Interviewer: How does a helical binder grip a row of strands where small polar side chains lie among tryptophans and scattered charges? That is the problem posed by this DUF6911 family protein from Oxalobacteraceae.

The target sequence is: MRENSIVSWTVSSQSASVKGGSLVNPSWREVEEKLLLSLKDAGTVTLDIEDQNGHPRSLQVRAEGGMFVITLGVEAKNDWVVRTYQNPIAKSENILILGDVWNARIVCDDKALVVAAFDEFYNTGDVSEKYLPY

The starting 75-residue minibinder is: EDADELKLRFFARLVEHFAFILTEIEDELSDADRRALKDKLARYVDRAAERQEEMGDDEDVRRILREAEEILAEP

Computed backbone of the complex, before any changes:
């Protein structure tokens, strides 16, 4: 169980009202459960933690149709460092995810990668540069 | 370049996410979970307000922050 953390999620579905929730100090199993639920069709998941100095870090995924935008924000000194998945091989084109337009070069289609990034973030407070480059 | 745009989008989507849950899904939250999420929203609104001058004058961000402040003003 991770202290001072919150998982919050939404589940979007063609056949049902939008559902979601928020849990304080979730276990990894609880985080993984919400990830799998929200990534199944369409949804969002945000995992918020604090580093040892009380500064916020937030990892969010927005998902629709097997396509994911995953973004990490970390507060550093007088600025924020924001990192996202990058696929430089993809064509530069627009992809609509949950009503927002994103460049295909930052869109991930690998659900296992998304889960692995959240697992690493949950356990360490960071995500490997190979998943989310600077 | 896109670094500043990505920061703006990060804050906008994060605050929008919390605000949506607190307004559209609040009936499914325990009092403790709702309070914790509101506290987290308040901290991100404070951070975004501190950065607003540096991030530029963005109408979408301003609207989202205003809506978030209205949520924080409710019990």
């Amino acid at each position: 169980m991770r202290e001072n953390s919150i998982v919050s999620w939404t589940v979007s579905s063609q056949s049902a009202s939008v559902k979601g929730g928020s849990l304080v100090n979730p276990s990894w199993r609880e985080v993984e459960e919400k990830l799998l639920l929200s990534l199944k069709d369409a949804g969002t998941v945000t995992l918020d933690i604090e580093d040892q100095n009380g500064h916020p870090r937030s990892l969010q995924v927005r998902a629709e149709g097997g396509m994911f935008v995953i973004t990490l924000g970390v507060e550093a000194k007088n600025d924020w460092v924001v990192r996202t998945y990058q696929n430089p091989i993809a064509k530069s084109e627009n992809i609509l995810i949950l009503g927002d337009v994103w460049n295909a070069r930052i869109v991930c289609d690998d659900k296992a990668l998304v889960v692995a990034a959240f697992d690493e973030f949950y356990n360490t407070g960071d995500v490997s540069e190979k998943y989310l480059p600077y | 370049e896109d670094a500043d745009e990505l920061k703006l989008r990060f804050f906008a989507r994060l605050v929008e996410h919390f605000a949506f849950i607190l307004t559209e899904i609040e009936d499914e939250l325990s009092d403790a979970d709702r309070r914790a999420l509101k506290d987290k929203l308040a901290r991100y609104v404070d951070r975004a307000a501190e950065r607003q001058e540096e991030m530029g004058d963005d109408e979408d961000v301003r609207r989202i922050l205003r809506e978030a402040e209205e949520i924080l003003a409710e019990p």

Designer: It has to bury surface while satisfying the polar groups it covers. All structures and changes in binding here are computed, not measured. Each variant is compared with the parent sequence, the best design so far.

Interviewer: In the binder's first helix, R9 hydrogen-bonds to the backbone of target V101 and lies against W102. Is R9L predicted to bind more strongly or more weakly?

Designer: More weakly. Leucine keeps the W102 contact but cannot make the hydrogen bond, and binder R13 loses its packing on target R62, D100 and W102. That wider loosening may be the cost.

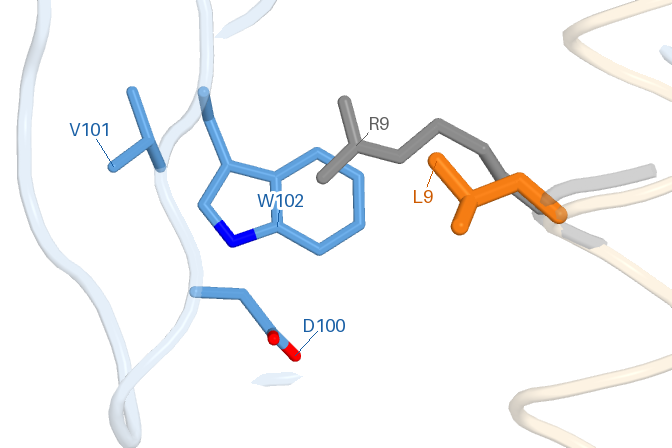
R9L beside target D100, V101 and W102, with the old side chain gray, the new one orange and target residues blue. These views use one predicted model apiece and draw its polar contacts as dashes; the discussion ignores those that don't recur across predictions.

Interviewer: Binder H17, on the same helix, hydrogen-bonds to target S8, T44 and T46. Tell me whether H17S leaves predicted binding better or worse.

Designer: Neither; it looks about equal. Serine bonds to target Q60 instead, and neighboring binder residues gain contacts, which may compensate.

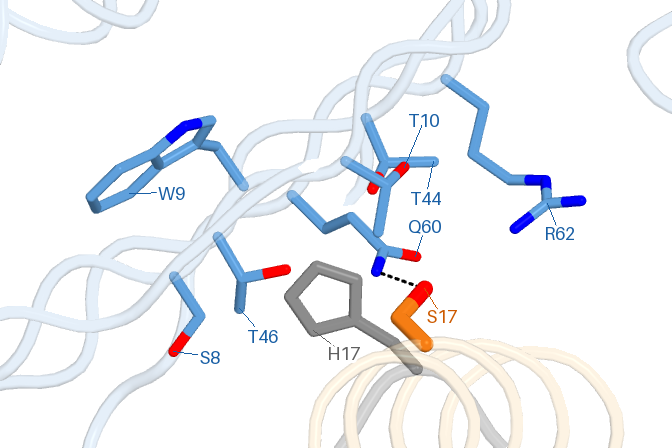
H17S with target S8, T44, T46 and Q60.

Interviewer: Binder K7 forms a salt bridge with target D79 and touches W80 and V82. Could K7M weaken the interaction?

Designer: Unlikely; it is predicted to stay similar. Methionine keeps both nonpolar contacts, so the salt bridge seems dispensable.

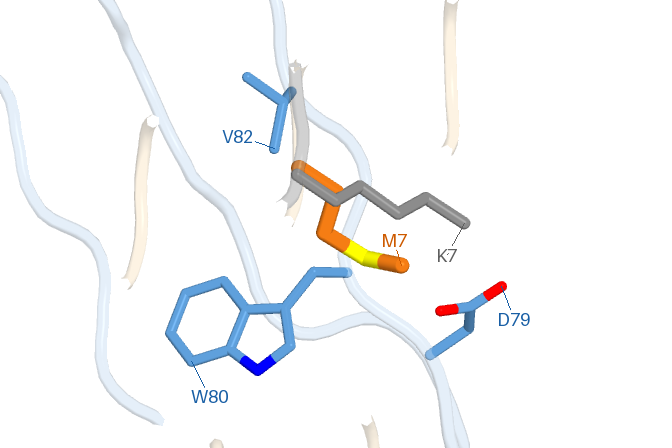
K7M with target D79, W80 and V82.

Interviewer: In the second helix, Y44 hydrogen-bonds to target D48 and rests against P56 and W80. Is Y44D a stronger or weaker binder in the model?

Designer: Neither; it is equivalent. Aspartate has no steady contact, and binder K40 and R43 lose their salt bridges to target E50. New contacts along the first helix may offset this.

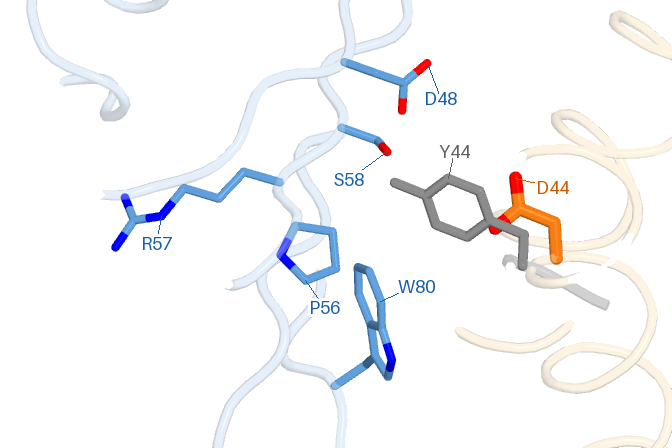
Y44D with target D48, P56 and W80.

Interviewer: Next come L6F, K7H, R9I and I21V together. Binder L6 touches target V82 and T84, and I21 touches S8 and T10. Is predicted binding better or worse?

Designer: About equal. F6 keeps leucine's partners, H7 bonds to the target's W80 backbone, V21 shifts to G21, and I9 disengages. Losing R9 can evidently be tolerated in some combinations.

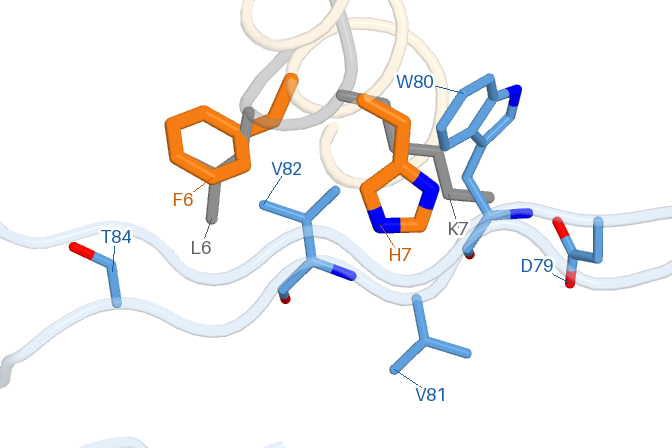
K7H and L6F with target D79, W80, V82 and T84.

Interviewer: Binder F11 leans on target W80, and F20 on T10 and V18. Could R9A, F11L, H17L and F20E together weaken the interaction?

Designer: Yes, the predicted loss is large. L11 still reaches target W80, but A9 loses contact, L17 touches only T10, and E20 hardly grazes its partners. Lost hydrogen bonds and lost packing probably add up, though no single substitution can be blamed.

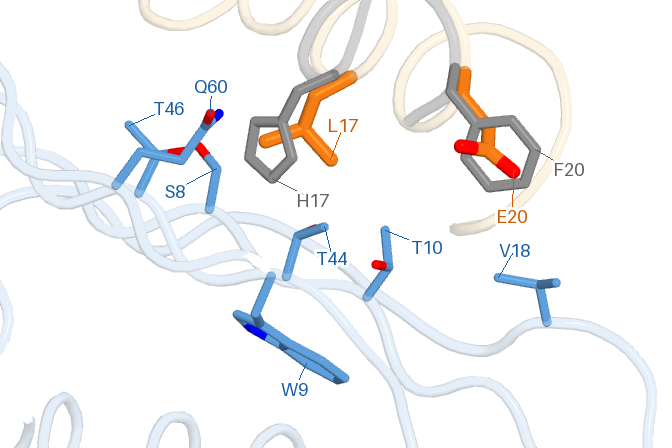
H17L and F20E with target S8, T10, V18, T44 and T46.

Interviewer: Binder F10 sits among target S58, T71, G73, W80 and V82, while R43 pairs with E50. With K7L, R9M, F10W and R43N, is modelled binding stronger or weaker?

Designer: Neither. W10 keeps those partners and adds a hydrogen bond to target T71, suggesting room for a larger ring. L7 and M9 each retain a tryptophan contact, while N43 only brushes target P56.

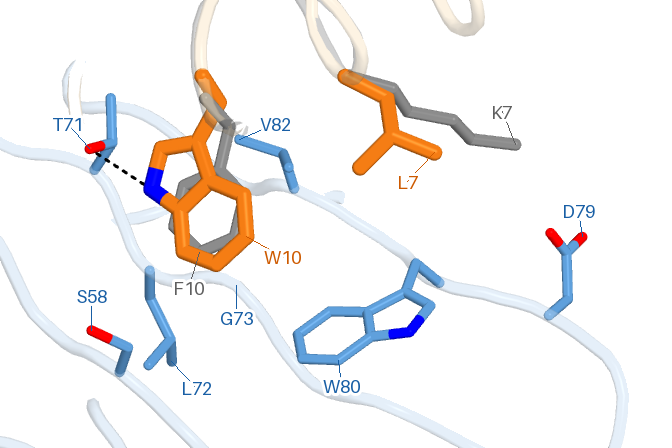
F10W and K7L with target S58, T71, W80 and V82.

Interviewer: Binder I25 covers target K19 and G20, D33 contacts S22 and V24, and R51 touches N78. Do F10Q, I25F, D33S and R51K leave predicted binding better or worse?

Designer: About equal. Q10 trades some packing for hydrogen bonds to target S58, T71 and W80. F25 adds V18, S33 bonds to the S22 backbone, and K51 lets go. Gains and losses may cancel.

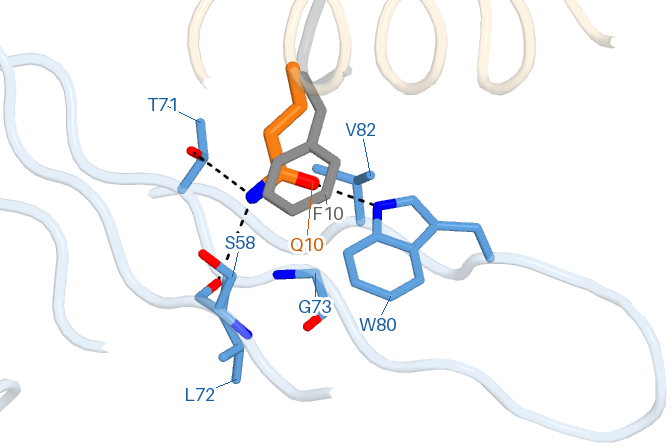
F10Q with target S58, T71, W80 and V82.

Interviewer: Take I25F alone, where isoleucine meets target K19 and G20. Could it weaken the interaction?

Designer: Unlikely; it is predicted to strengthen it, and this becomes the parent sequence. The ring also reaches target V18, and glycine's lack of a side chain plausibly lets it lie close to the strand. Binder F10, R13 and L14 gain contacts, although H17 loses its bonds to target S8. The previous variant's other substitutions may have masked the benefit.

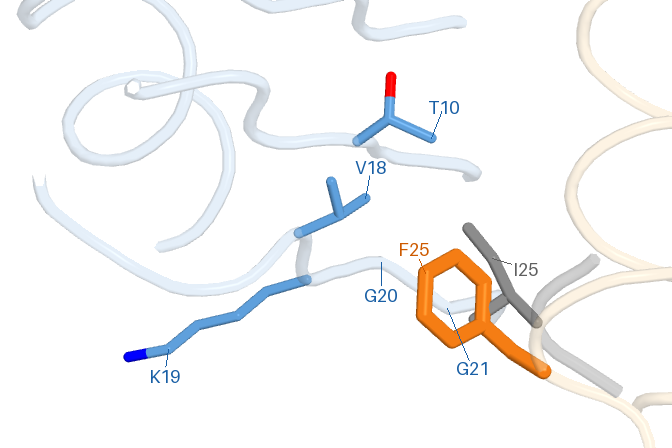
I25F with target V18, K19 and G20.

Interviewer: In this parent, binder E16 pairs with target R62 but also lies near the like-charged D100. Is E16Q expected to be stronger or weaker?

Designer: Weaker. Glutamine makes no steady contact, suggesting that the attraction outweighs the repulsion.

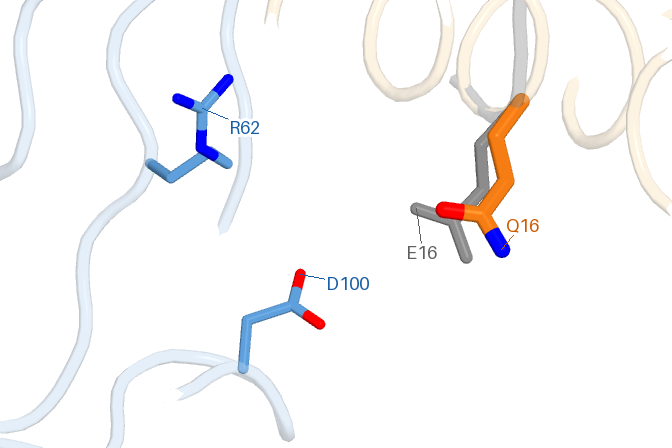
E16Q with target R62 and D100.

Interviewer: Binder R13 forms a salt bridge with target D100 and lies against R62 and W102. Tell me how predicted binding fares with K7V, R13L, F20L and F25K.

Designer: Worse. V7 and L13 keep some packing but give up their salt bridges, L20 loses target T10, and K25 exchanges packing on V18 for a backbone hydrogen bond. Losing the D100 pairing and two rings may each contribute.

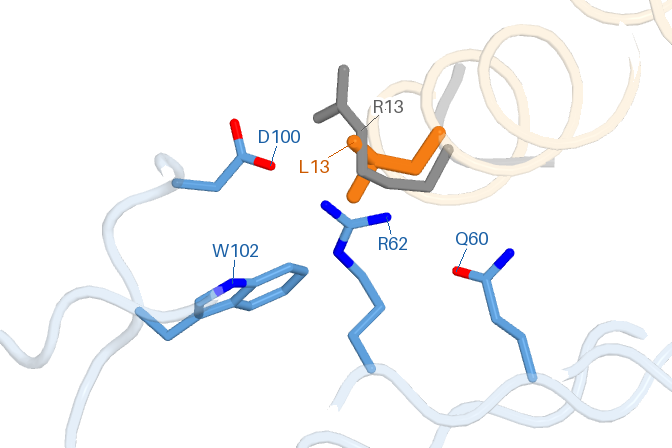
R13L with target Q60, R62, D100 and W102.

Interviewer: In the second helix, R47 forms a salt bridge with target E75. Could R47E weaken the interaction?

Designer: Unlikely; the prediction is stronger binding, so it joins the parent sequence. Despite the nearby like charge, E47 rests against target W80 and hydrogen-bonds to it, while binder R43 takes over E75. That exchange of partners probably explains the gain.

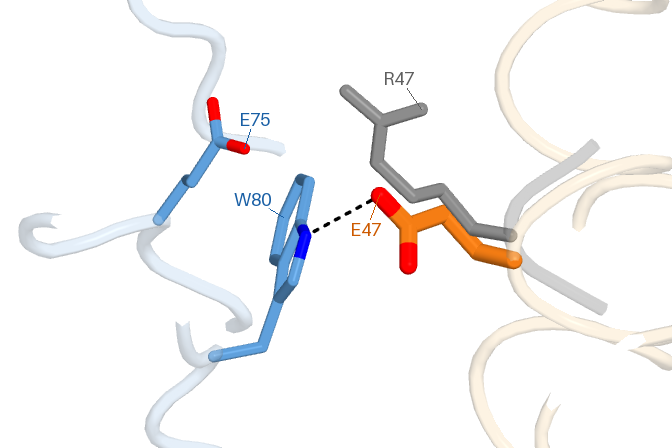
R47E with target E75 and W80.

Interviewer: Binder F11 still contacts target W80. Is F11M predicted to be stronger or weaker?

Designer: Weaker. Methionine touches W80 too, so that contact alone doesn't explain it. A flat ring may seat the helix better, since binder E16 also loses its salt bridge to target R62.

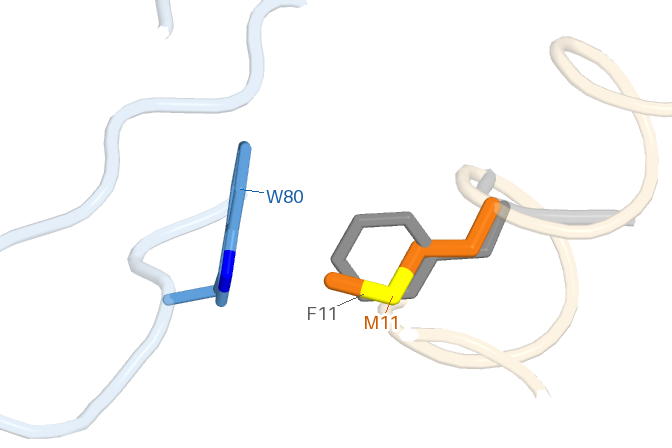
F11M with target W80.

Interviewer: Binder L14 lies over target T46, S58 and Q60. Do R13Y, L14Q, F25N and E47V leave modelled binding better or worse?

Designer: Far worse. Y13 and Q14 make new hydrogen bonds, both reaching target T46, and N25 bonds to the G20 backbone. But the salt bridges to target D100 and R62 vanish, as do the V18 contact at position 25 and the W80 hydrogen bond at 47. Burying polar groups costs them their water, which the new bonds may not repay.

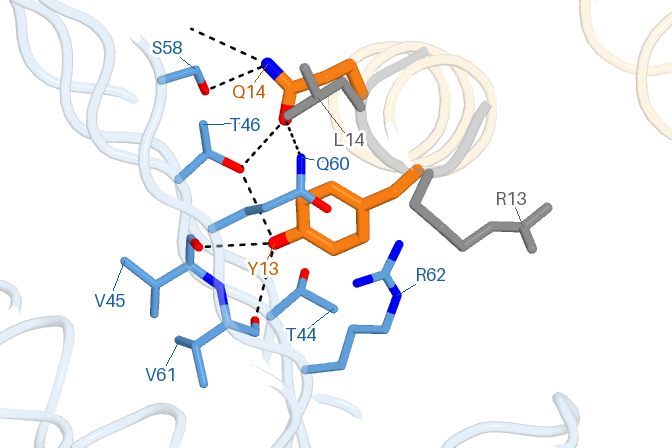
R13Y and L14Q with target T44, T46, S58, Q60 and R62.

Interviewer: Binder A32, in the second helix, only skims target V24. Could A32E weaken the interaction?

Designer: Unlikely; predicted binding stays similar. Glutamate rests against V24, but this apparently peripheral contact adds little, and the parent sequence stands.

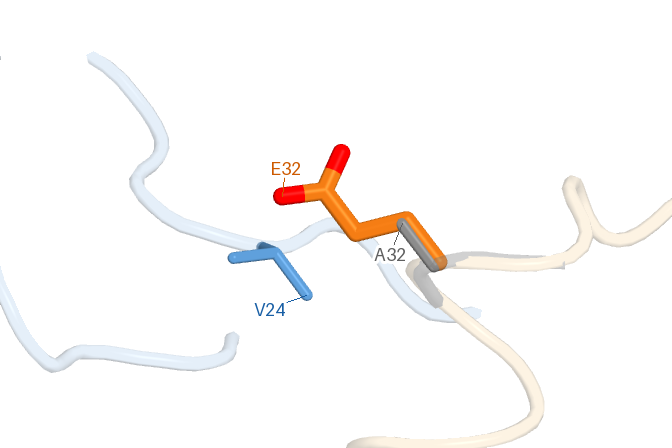
A32E with target V24.

Interviewer: Binder I21 now touches target S8, T10 and G21. With R9W, R13Q, L14T and I21L, is predicted binding stronger or weaker?

Designer: Much weaker. W9 has no steady contact, Q13 keeps only target W102, T14 just bonds to Q60, and L21 trades T10 for G20. The salt bridges to D100 and R62 go again, so the combined damage probably centers there.

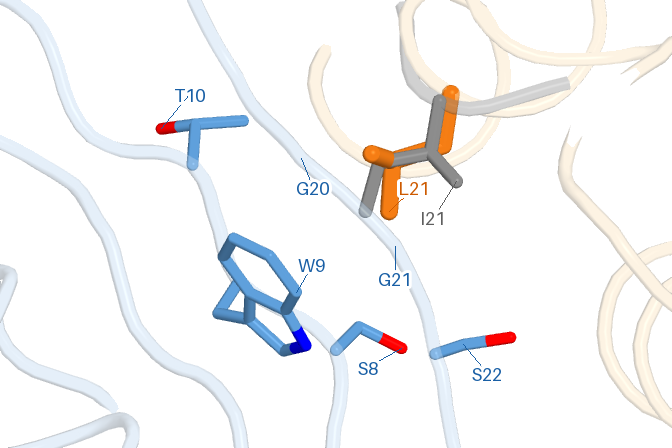
I21L with target S8, T10, G20 and G21.

Interviewer: Binder F18 touches target S8 and T46, whereas E1, D2 and the third helix's E70 have no steady contacts. Do E1M, D2T, F18Y and E70R leave predicted binding better or worse?

Designer: Better, and all four are kept. Y18 stays on target T46 and hydrogen-bonds to D48, M1 reaches W102, and binder H17 regains its bonds to S8. T2 and R70 make no steady contact. The new hydroxyl and methionine are plausible contributors, but neither is tested alone.

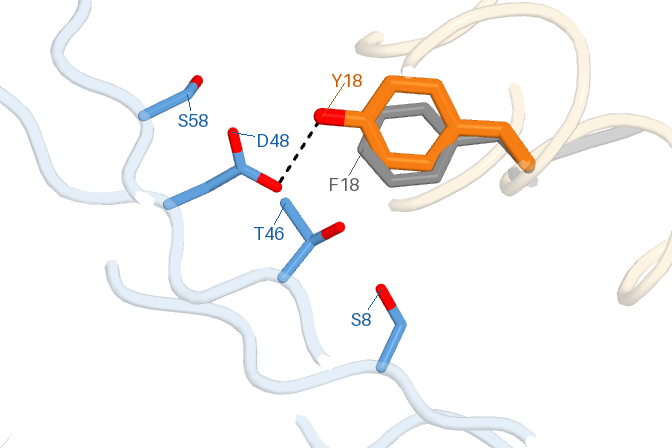
F18Y with target S8, T46, D48 and S58.

Interviewer: Which design comes out best overall?

Designer: That one, carrying E1M, D2T, F18Y, I25F, R47E and E70R. Its modelled interface is confident, and it is predicted to bind far better than the start.

Its sequence is: MTADELKLRFFARLVEHYAFILTEFEDELSDADRRALKDKLARYVDEAAERQEEMGDDEDVRRILREAERILAEP

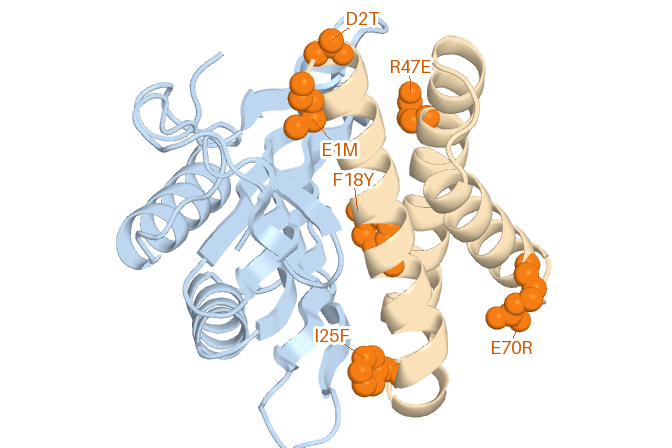
The final complex, with the target pale blue, the binder pale orange and side chains that differ from the start as orange spheres.

Interviewer: So what does this target want from a binder?

Designer: The predictions favor a first helix that lays bulky side chains across the strands: phenylalanine at 11 against target W80, phenylalanine at 25 over V18 to G20, and, less certainly, F10, L14 and F20. They favor binder R9, R13 and E16 facing the target's R62 and D100 to W102 patch, and glutamate at 47 bonding to W80, with R43 covering E75. Tyrosine at 18 looks useful opposite target D48.

Binder positions 7, 32 and 44 tolerate the changes tried alone, and 17 accepts a small polar residue. The predictions argue against neutralizing E16 or removing the ring at 11, and every combination that replaces R13 fares worse. Above all, they discourage giving up packing and charge pairing together merely to add hydrogen bonds.